Biochemist: The target is a CENP-V/GFA domain-containing protein from Xanthobacter: MAGNATRFEGGCLCGRLRYRLERVKSAYWCHCTMCRRASGSAALPWVSVAREDVTFVSGTPAVFESSPGVARRFCGNCGSPIVFDMARESDVDVTVGTLDDPDRVRPTHHIWVSSVLHMARDLGAGLPHYDGERPSDL

The starting binder is a nanobody, numbered sequentially along its chain: EVQLVESGGRLVRTGGSLRLSCAASGSTSSIVTMGWFRQAPGKEREVVALISGRTDRTWHADFVKGRFTISRDNAKNTVYLQMNSLKPEDTAVYYCAALTDTTVGYYWGQGTQVTVSS

Predicted complex (target, then binder):
């Protein structure tokens, strides 16, 4: 049976949380301060998916509610951020970095660029890119 | 699992007041957010007000600010919507809703009809 091109699976670093997304709609980069503080990353890519299309197939996420109806769901054991959930919205956002096959995702835009860090404006511009660890003779 | 039961919807005149109640039962300690949504005939369901399941913080949609107030009685696992200065545009079925730590989908009540007559 051929797989659904919009269906994804993913999970946290330690493996306790596993999830399935039935129909990913879109993808984007977020540069807002909240995403930076919640993840420790300069920017964070997300996919958007309808609430009914998200299933935690293993484990129960921990939840932080930053304001009424605004929740971040993450692994309470290893810290991986998974879901950004605004109760007023029919769609939720899921971290691209926790997908099993994240290279299937193509972000189309950046949001909250008013808060973009200088280091994130041209990620990797003017700096070396190493496929793995930096060679020890450098 | 969470069950939600609404009550209090009825016919009221323009300018009147009404209080809706939503009693929650089951795994109520898992509730992260509760709230009220409404659906008028021919329209999509829309959020009216939200209250944190774990704090006293609230949020209200702009179209009800100053008129509606959400509140909670934790001892009774009950959420209220106090509706003042009602308008014909407020006529809708009002639904109680909850999100839990284990689900991204909403638990819904069966709804309670509010009708505001001119």
């Amino acid at each position: 049976m051929a797989g659904n091109a919009t269906r994804f699976e993913g999970g946290c670093l330690c493996g306790r949380l596993r999830y399935r997304l039935e129909r990913v709609k879109s993808a984007y980069w977020c540069h807002c301060t909240m995403c930076r503080r919640a993840s420790g990353s300069a920017a964070l890519p997300w996919v958007s998916v309808a609430r009914e299309d998200v299933t935690f197939v293993s484990g129960t996420p921990a939840v932080f509610e930053s304001s009424p109806g605004v929740a971040r769901r993450f692994c309470g054991n290893c810290g991986s951020p998974i879901v950004f959930d605004m109760a007023r919205e029919s769609d939720v956002d899921v971290t691209v970095g926790t997908l099993d096959d994240p290279d299937r995702v193509r972000p189309t835009h950046h949001i909250w660029v008013s808060s973009v860090l200088h280091m994130a404006r041209d990620l990797g511009a003017g700096l070396p890119h190493y496929d793995g660890e930096r060679p020890s003779d450098l | 699992e969470v069950q939600l039961v609404e009550s209090g919807g009825r016919l009221v005149r323009t300018g009147g007041s009404l209080r809706l109640s939503c009693a929650a039962s089951g795994s109520t300690s898992s509730i992260v957010t509760m709230g009220w949504f409404r659906q008028a005939p021919g329209k999509e369901r829309e959020v009216v007000a939200l209250i944190s399941g774990r704090t006293d913080r609230t949020w209200h949609a702009d179209f009800v600010k100053g008129r509606f107030t959400i509140s909670r009685d934790n001892a009774k696992n009950t959420v209220y919507l106090q509706m003042n200065s009602l308008k014909p545009e407020d006529t809708a079925v009002y639904y109680c809703a909850a999100l839990t730590d284990t689900t991204v989908g909403y638990y819904w009540g069966q709804g309670t009809q509010v009708t505001v007559s001119s």

Structural biologist: Every structure and every effect on binding here comes from computation, not from measurement.

Biochemist: What happens with Gly105→Pro/Tyr106→Arg, in the binder's CDR3?

Structural biologist: That variant is predicted to bind far more weakly, so the starting design remains the template, the best so far. Originally, Gly105 grazes the target's Arg51, while Tyr106 rests against target Arg51 and Ala87 and hydrogen-bonds to the Ala87 backbone. The variant cannot be placed reliably. An arginine beside Arg51 might be repelled, but the two mutations are not separated here.

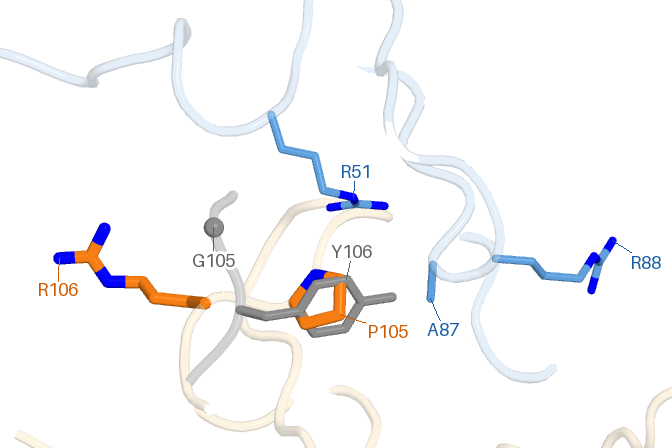
Gly105→Pro/Tyr106→Arg is overlaid on the template's pose, with old side chains gray, new ones orange, and target Arg51, Ala87 and Arg88 blue. Each close-up shows one of several predicted models, with close polar atoms joined by dashes; the description keeps to bonds found in a majority of the models.

Biochemist: And Asp101→Thr/Tyr106→Phe, in the same loop?

Structural biologist: This pair is predicted to bind more tightly and becomes the template. Thr101 keeps the aspartate's backbone hydrogen bond to target Arg73 and adds packing against target Val63, plausibly through its methyl group. Phe106 still lies against the target's Arg51 and Ala87, though without a hydroxyl it loses the hydrogen bond. The binder's Thr103 also loses its backbone bond to Arg73. Either mutation, or both, could supply the gain.

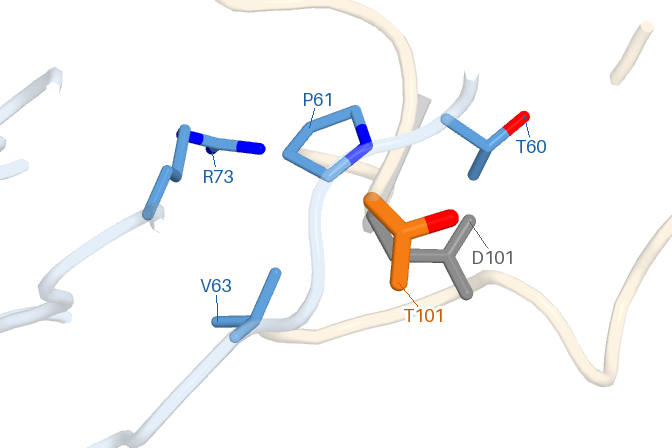
Asp101→Thr is shown with target Thr60, Pro61, Val63 and Arg73.

Biochemist: How about Trp59→Glu/Phe106→Val, spanning CDR2 and CDR3?

Structural biologist: Predicted binding is about the same, and the template stays. Trp59 leans on target Arg88, whereas Glu59 meets target Pro68. The smaller Val106 holds the target's Arg51 but no longer reaches Ala87. Elsewhere in the binder, Thr103 regains its bond to Arg73 and Leu50 leaves Arg88. The gains and losses may cancel.

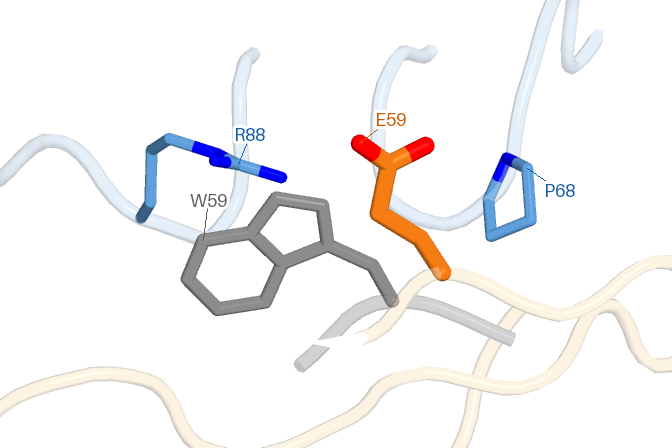
Trp59→Glu appears with target Pro68 and Arg88.

Biochemist: What does Leu50→Gly do in CDR2?

Structural biologist: The nanobody is predicted to bind much more weakly, so leucine stays. In the template it packs against Ala87 and Arg88 in a target loop, and with glycine no dependable pose emerges. Removing the side chain probably leaves a gap and may loosen the binder's backbone.

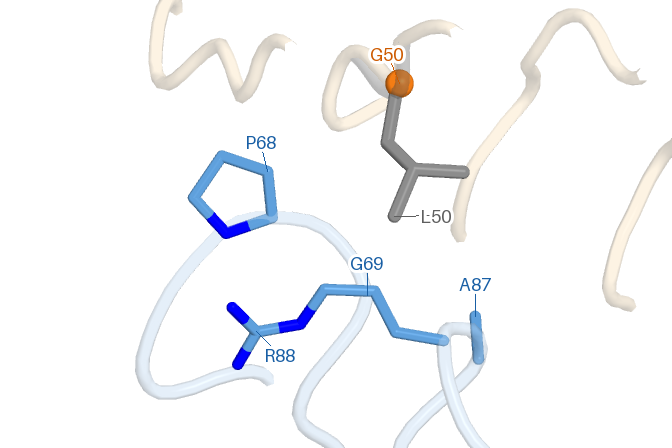
Leu50→Gly is overlaid on the template's pose beside target Pro68, Gly69, Ala87 and Arg88.

Biochemist: What about Gly105→Pro by itself?

Structural biologist: It is predicted to bind more tightly, and Pro105 joins Thr101 and Phe106 in the template. Where glycine only brushes the target's Arg51, the proline ring sits against both Arg51 and Glu52. Binder Thr33 gains a hydrogen bond to the target's Gly69 backbone, binder Thr103 recovers its bond to Arg73, and binder Leu99 shifts from target Ala87 to Asp85. Proline likely adds contact surface while stiffening CDR3. That casts suspicion on Arg106 in the earlier pair, although the templates differ.

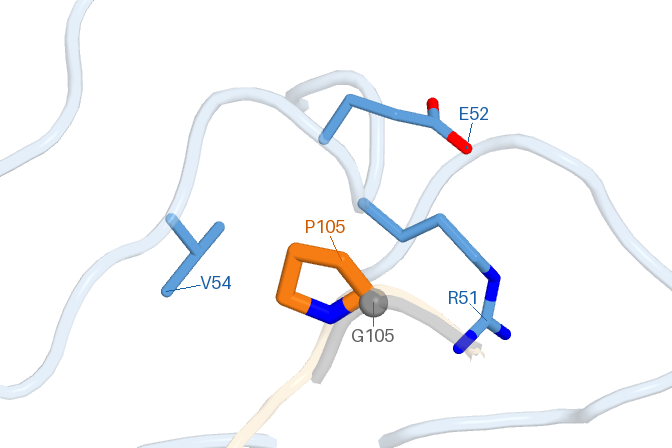
Gly105→Pro is shown with target Arg51, Glu52 and Val54.

Biochemist: How does Leu50→Met fare?

Structural biologist: With methionine, the design is predicted to bind more weakly, and the template is unchanged. Leu50 now touches the target's Pro68, Ala87 and Arg88, bridging two loops, but Met50 keeps only Pro68. A flexible, unbranched chain seems to fill this space less well, despite being hydrophobic too.

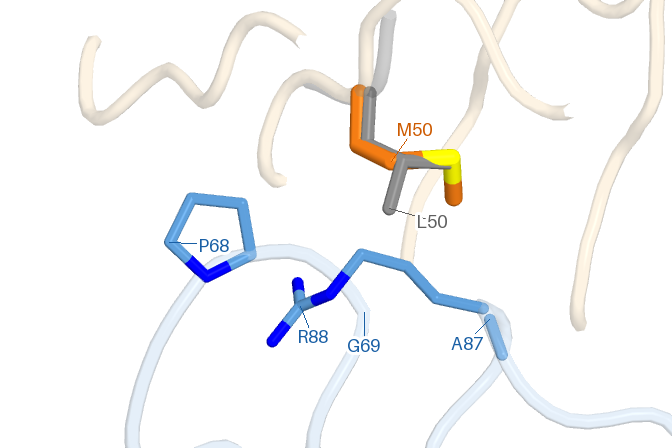
Leu50→Met appears among target Pro68, Gly69, Ala87 and Arg88.

Biochemist: And Thr103→Glu, in CDR3?

Structural biologist: This one is predicted to bind far more weakly and is set aside. Thr103 hydrogen-bonds through its backbone to target Arg73, while Glu103 hardly contacts that residue. Opposite charges might be expected to pair, yet no salt bridge appears. Perhaps the branched threonine supports a loop shape that presents the backbone to the arginine.

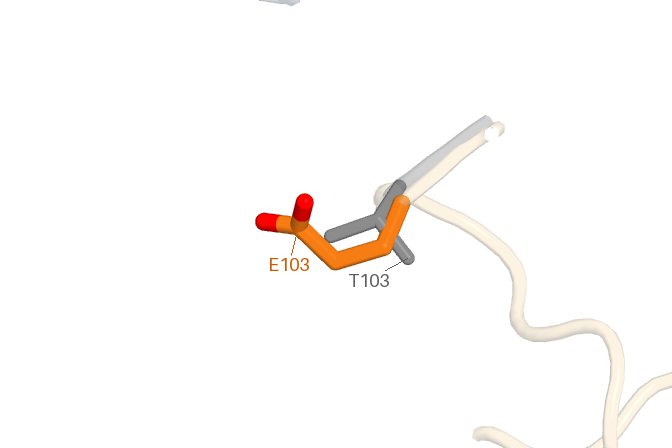
Thr103→Glu is shown with no target residue close enough to be drawn.

Biochemist: What comes of Arg57→Asn/Phe106→Asp, in CDR2 and CDR3?

Structural biologist: The pair is predicted to bind much more weakly, so neither is kept. In the template, Arg57 hydrogen-bonds to the target's Ser66 backbone and lies along Pro68, while Phe106 covers target Arg51 and Ala87. The variant has no trustworthy pose. Asparagine may be too short, and aspartate may suit the packing role poorly even beside an arginine, but the blame cannot be divided.

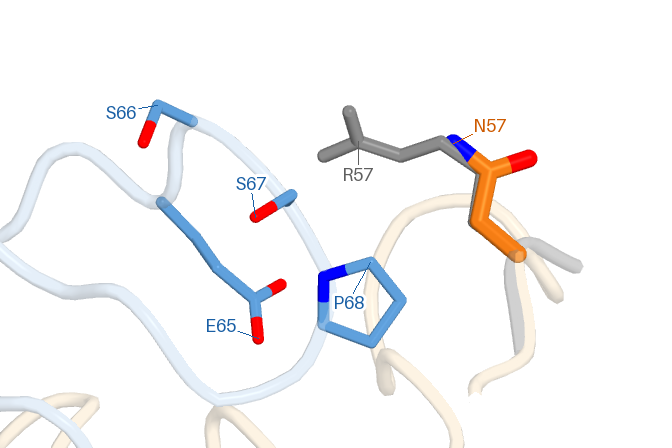
Arg57→Asn is overlaid on the template's pose near target Glu65, Ser66, Ser67 and Pro68.

Biochemist: What is the effect of Ser52→Thr, in CDR2?

Structural biologist: The variant is predicted to bind far more weakly, and serine stays. Ser52 hydrogen-bonds to the target's Glu65; threonine merely presses against it. Binder Thr33 also loses its bond and packing with target Gly69, and binder Leu99 leaves Asp85, though binder Thr102 picks up target Thr60. The extra methyl may turn the hydroxyl away and displace its neighbours.

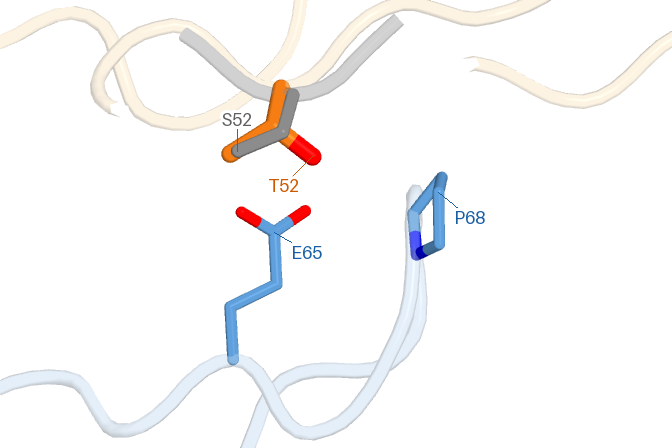
Ser52→Thr is shown with target Glu65 and Pro68.

Biochemist: How about Leu50→Phe?

Structural biologist: It is predicted to bind more weakly, so the template keeps leucine. The ring retains the target's Pro68, Ala87 and Arg88 and adds Gly69, and binder Thr102 reaches Thr60. However, binder Thr33 loses its hydrogen bond to Gly69. Crowding by the ring may cost more than the added contact returns.

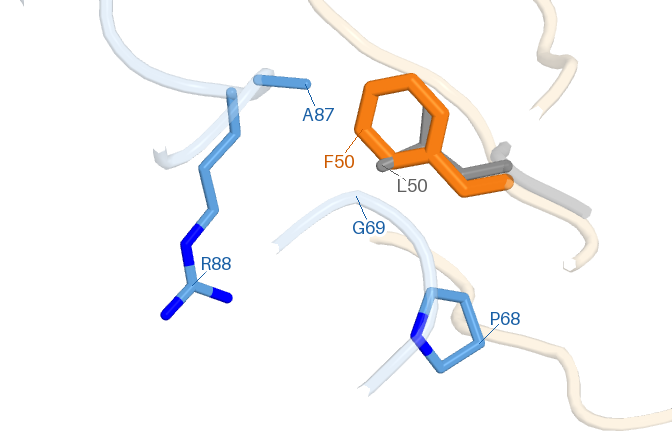
Leu50→Phe appears with target Pro68, Gly69, Ala87 and Arg88.

Biochemist: And Leu99→Ile, in CDR3?

Structural biologist: Binding is predicted to be essentially unchanged, and Leu99 remains. Leucine packs against target Asp85, whereas isoleucine only skims the target's Arg51, Arg73 and Asp85. Binder Thr102 gains target Thr60 and Pro61, while binder Val32 loses Glu65. Packing seems to be redistributed without net benefit.

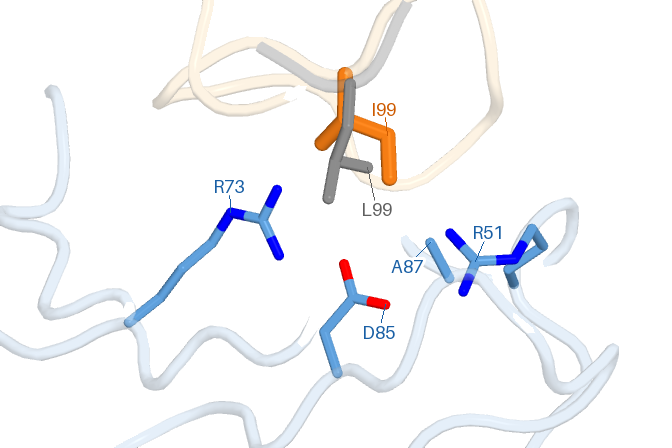
Leu99→Ile is shown with target Arg51, Arg73, Asp85 and Ala87.

Biochemist: What does Phe106→Leu do?

Structural biologist: With leucine, the nanobody is predicted to bind more tightly, making this the new template. Leu106 keeps phenylalanine's contact with target Arg51 but gives up Ala87. Binder Leu99 moves from Asp85 back to Ala87, and binder Trp59 adds target Pro68. A smaller hydrophobic side chain may let these other residues settle better.

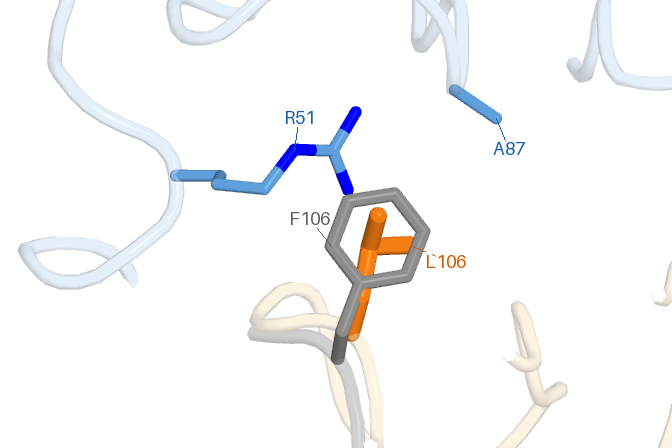
Phe106→Leu appears beside target Arg51 and Ala87.

Biochemist: What about Thr33→Ser/Arg54→Ser, in CDR1 and CDR2?

Structural biologist: The prediction is for similar binding, so the template stands. Ser33 preserves the hydrogen bond to the target's Gly69 backbone but loses threonine's packing there and its bond to target Glu65. Arg54 only grazes target Val63, and Ser54 makes no lasting contact. Those losses look tolerable, unless the mutations offset each other.

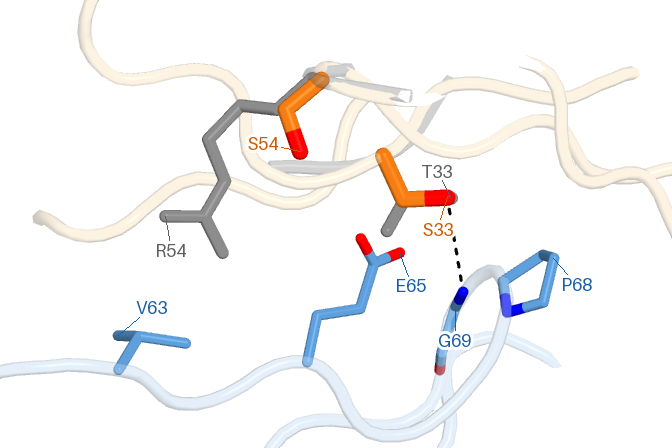
Thr33→Ser/Arg54→Ser is shown with target Val63, Glu65, Pro68 and Gly69.

Biochemist: How does Val32→Arg fare in CDR1?

Structural biologist: That design is predicted to bind far more weakly and is dropped. Val32 nestles against Val63 and Glu65 on a target strand. With arginine, the binder's position is uncertain, so contacts cannot explain the loss directly. A long, charged chain probably fits this spot badly, despite the nearby glutamate.

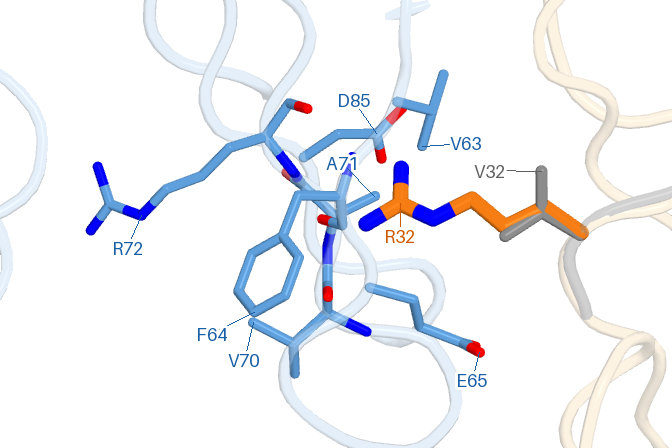
Val32→Arg is overlaid on the template's pose among target residues including Val63, Phe64, Glu65 and Ala71.

Biochemist: And Thr33→Val?

Structural biologist: The valine variant is predicted to bind more weakly, leaving the template as it is. Valine resembles threonine in shape and still touches target Gly69, but the hydrogen bonds to Glu65 and Gly69 both vanish, and binder Leu50 loses target Pro68. Since the serine-containing variant keeps the Gly69 bond and holds level, the hydroxyl appears to be what matters.

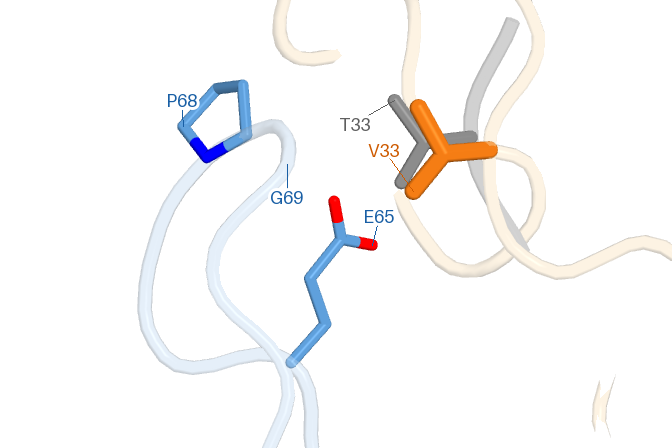
Thr33→Val appears with target Glu65, Pro68 and Gly69.

Biochemist: Which design is best overall?

Structural biologist: The one carrying Asp101→Thr/Gly105→Pro/Tyr106→Leu. It is predicted to bind far more tightly than the start, with a confidently modelled interface. Its sequence is: EVQLVESGGRLVRTGGSLRLSCAASGSTSSIVTMGWFRQAPGKEREVVALISGRTDRTWHADFVKGRFTISRDNAKNTVYLQMNSLKPEDTAVYYCAALTTTTVPLYWGQGTQVTVSS

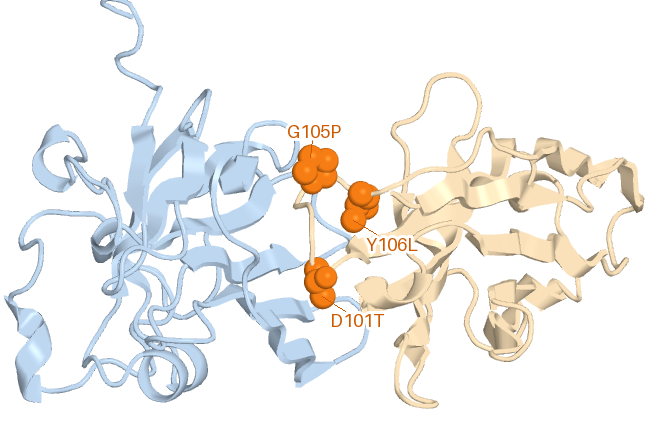
The whole final complex has the target in pale blue, the binder in pale orange, and side chains that differ from the start as orange spheres.

Biochemist: So what does this target want from a binder?

Structural biologist: The predictions favor a CDR3 whose backbone at Thr100, Thr101 and Thr103 hydrogen-bonds to target Arg73. Binder Val104, never varied, bonds through its backbone to target Arg51 and packs among target residues including Val54, Phe56 and Val92. Around Arg51, the preference is for nonpolar packing, with proline at binder position 105 and leucine at 106.

In the binder's other loops, they favor compact valine at 32, a hydroxyl at 33 for the target's Gly69 backbone, serine at 52 for target Glu65, and leucine at 50 over glycine, methionine or phenylalanine. Binder Val47, Arg57 and Trp59 complete the contact around target Pro68 and Arg88. Binder positions 54, 59 and 99 look more forgiving, though the first two change only in pairs.

The predictions argue against extra bulk at 52, removing the side chain at 50, and placing charges at 32, 103 and probably 106, even when the target has an opposite charge nearby.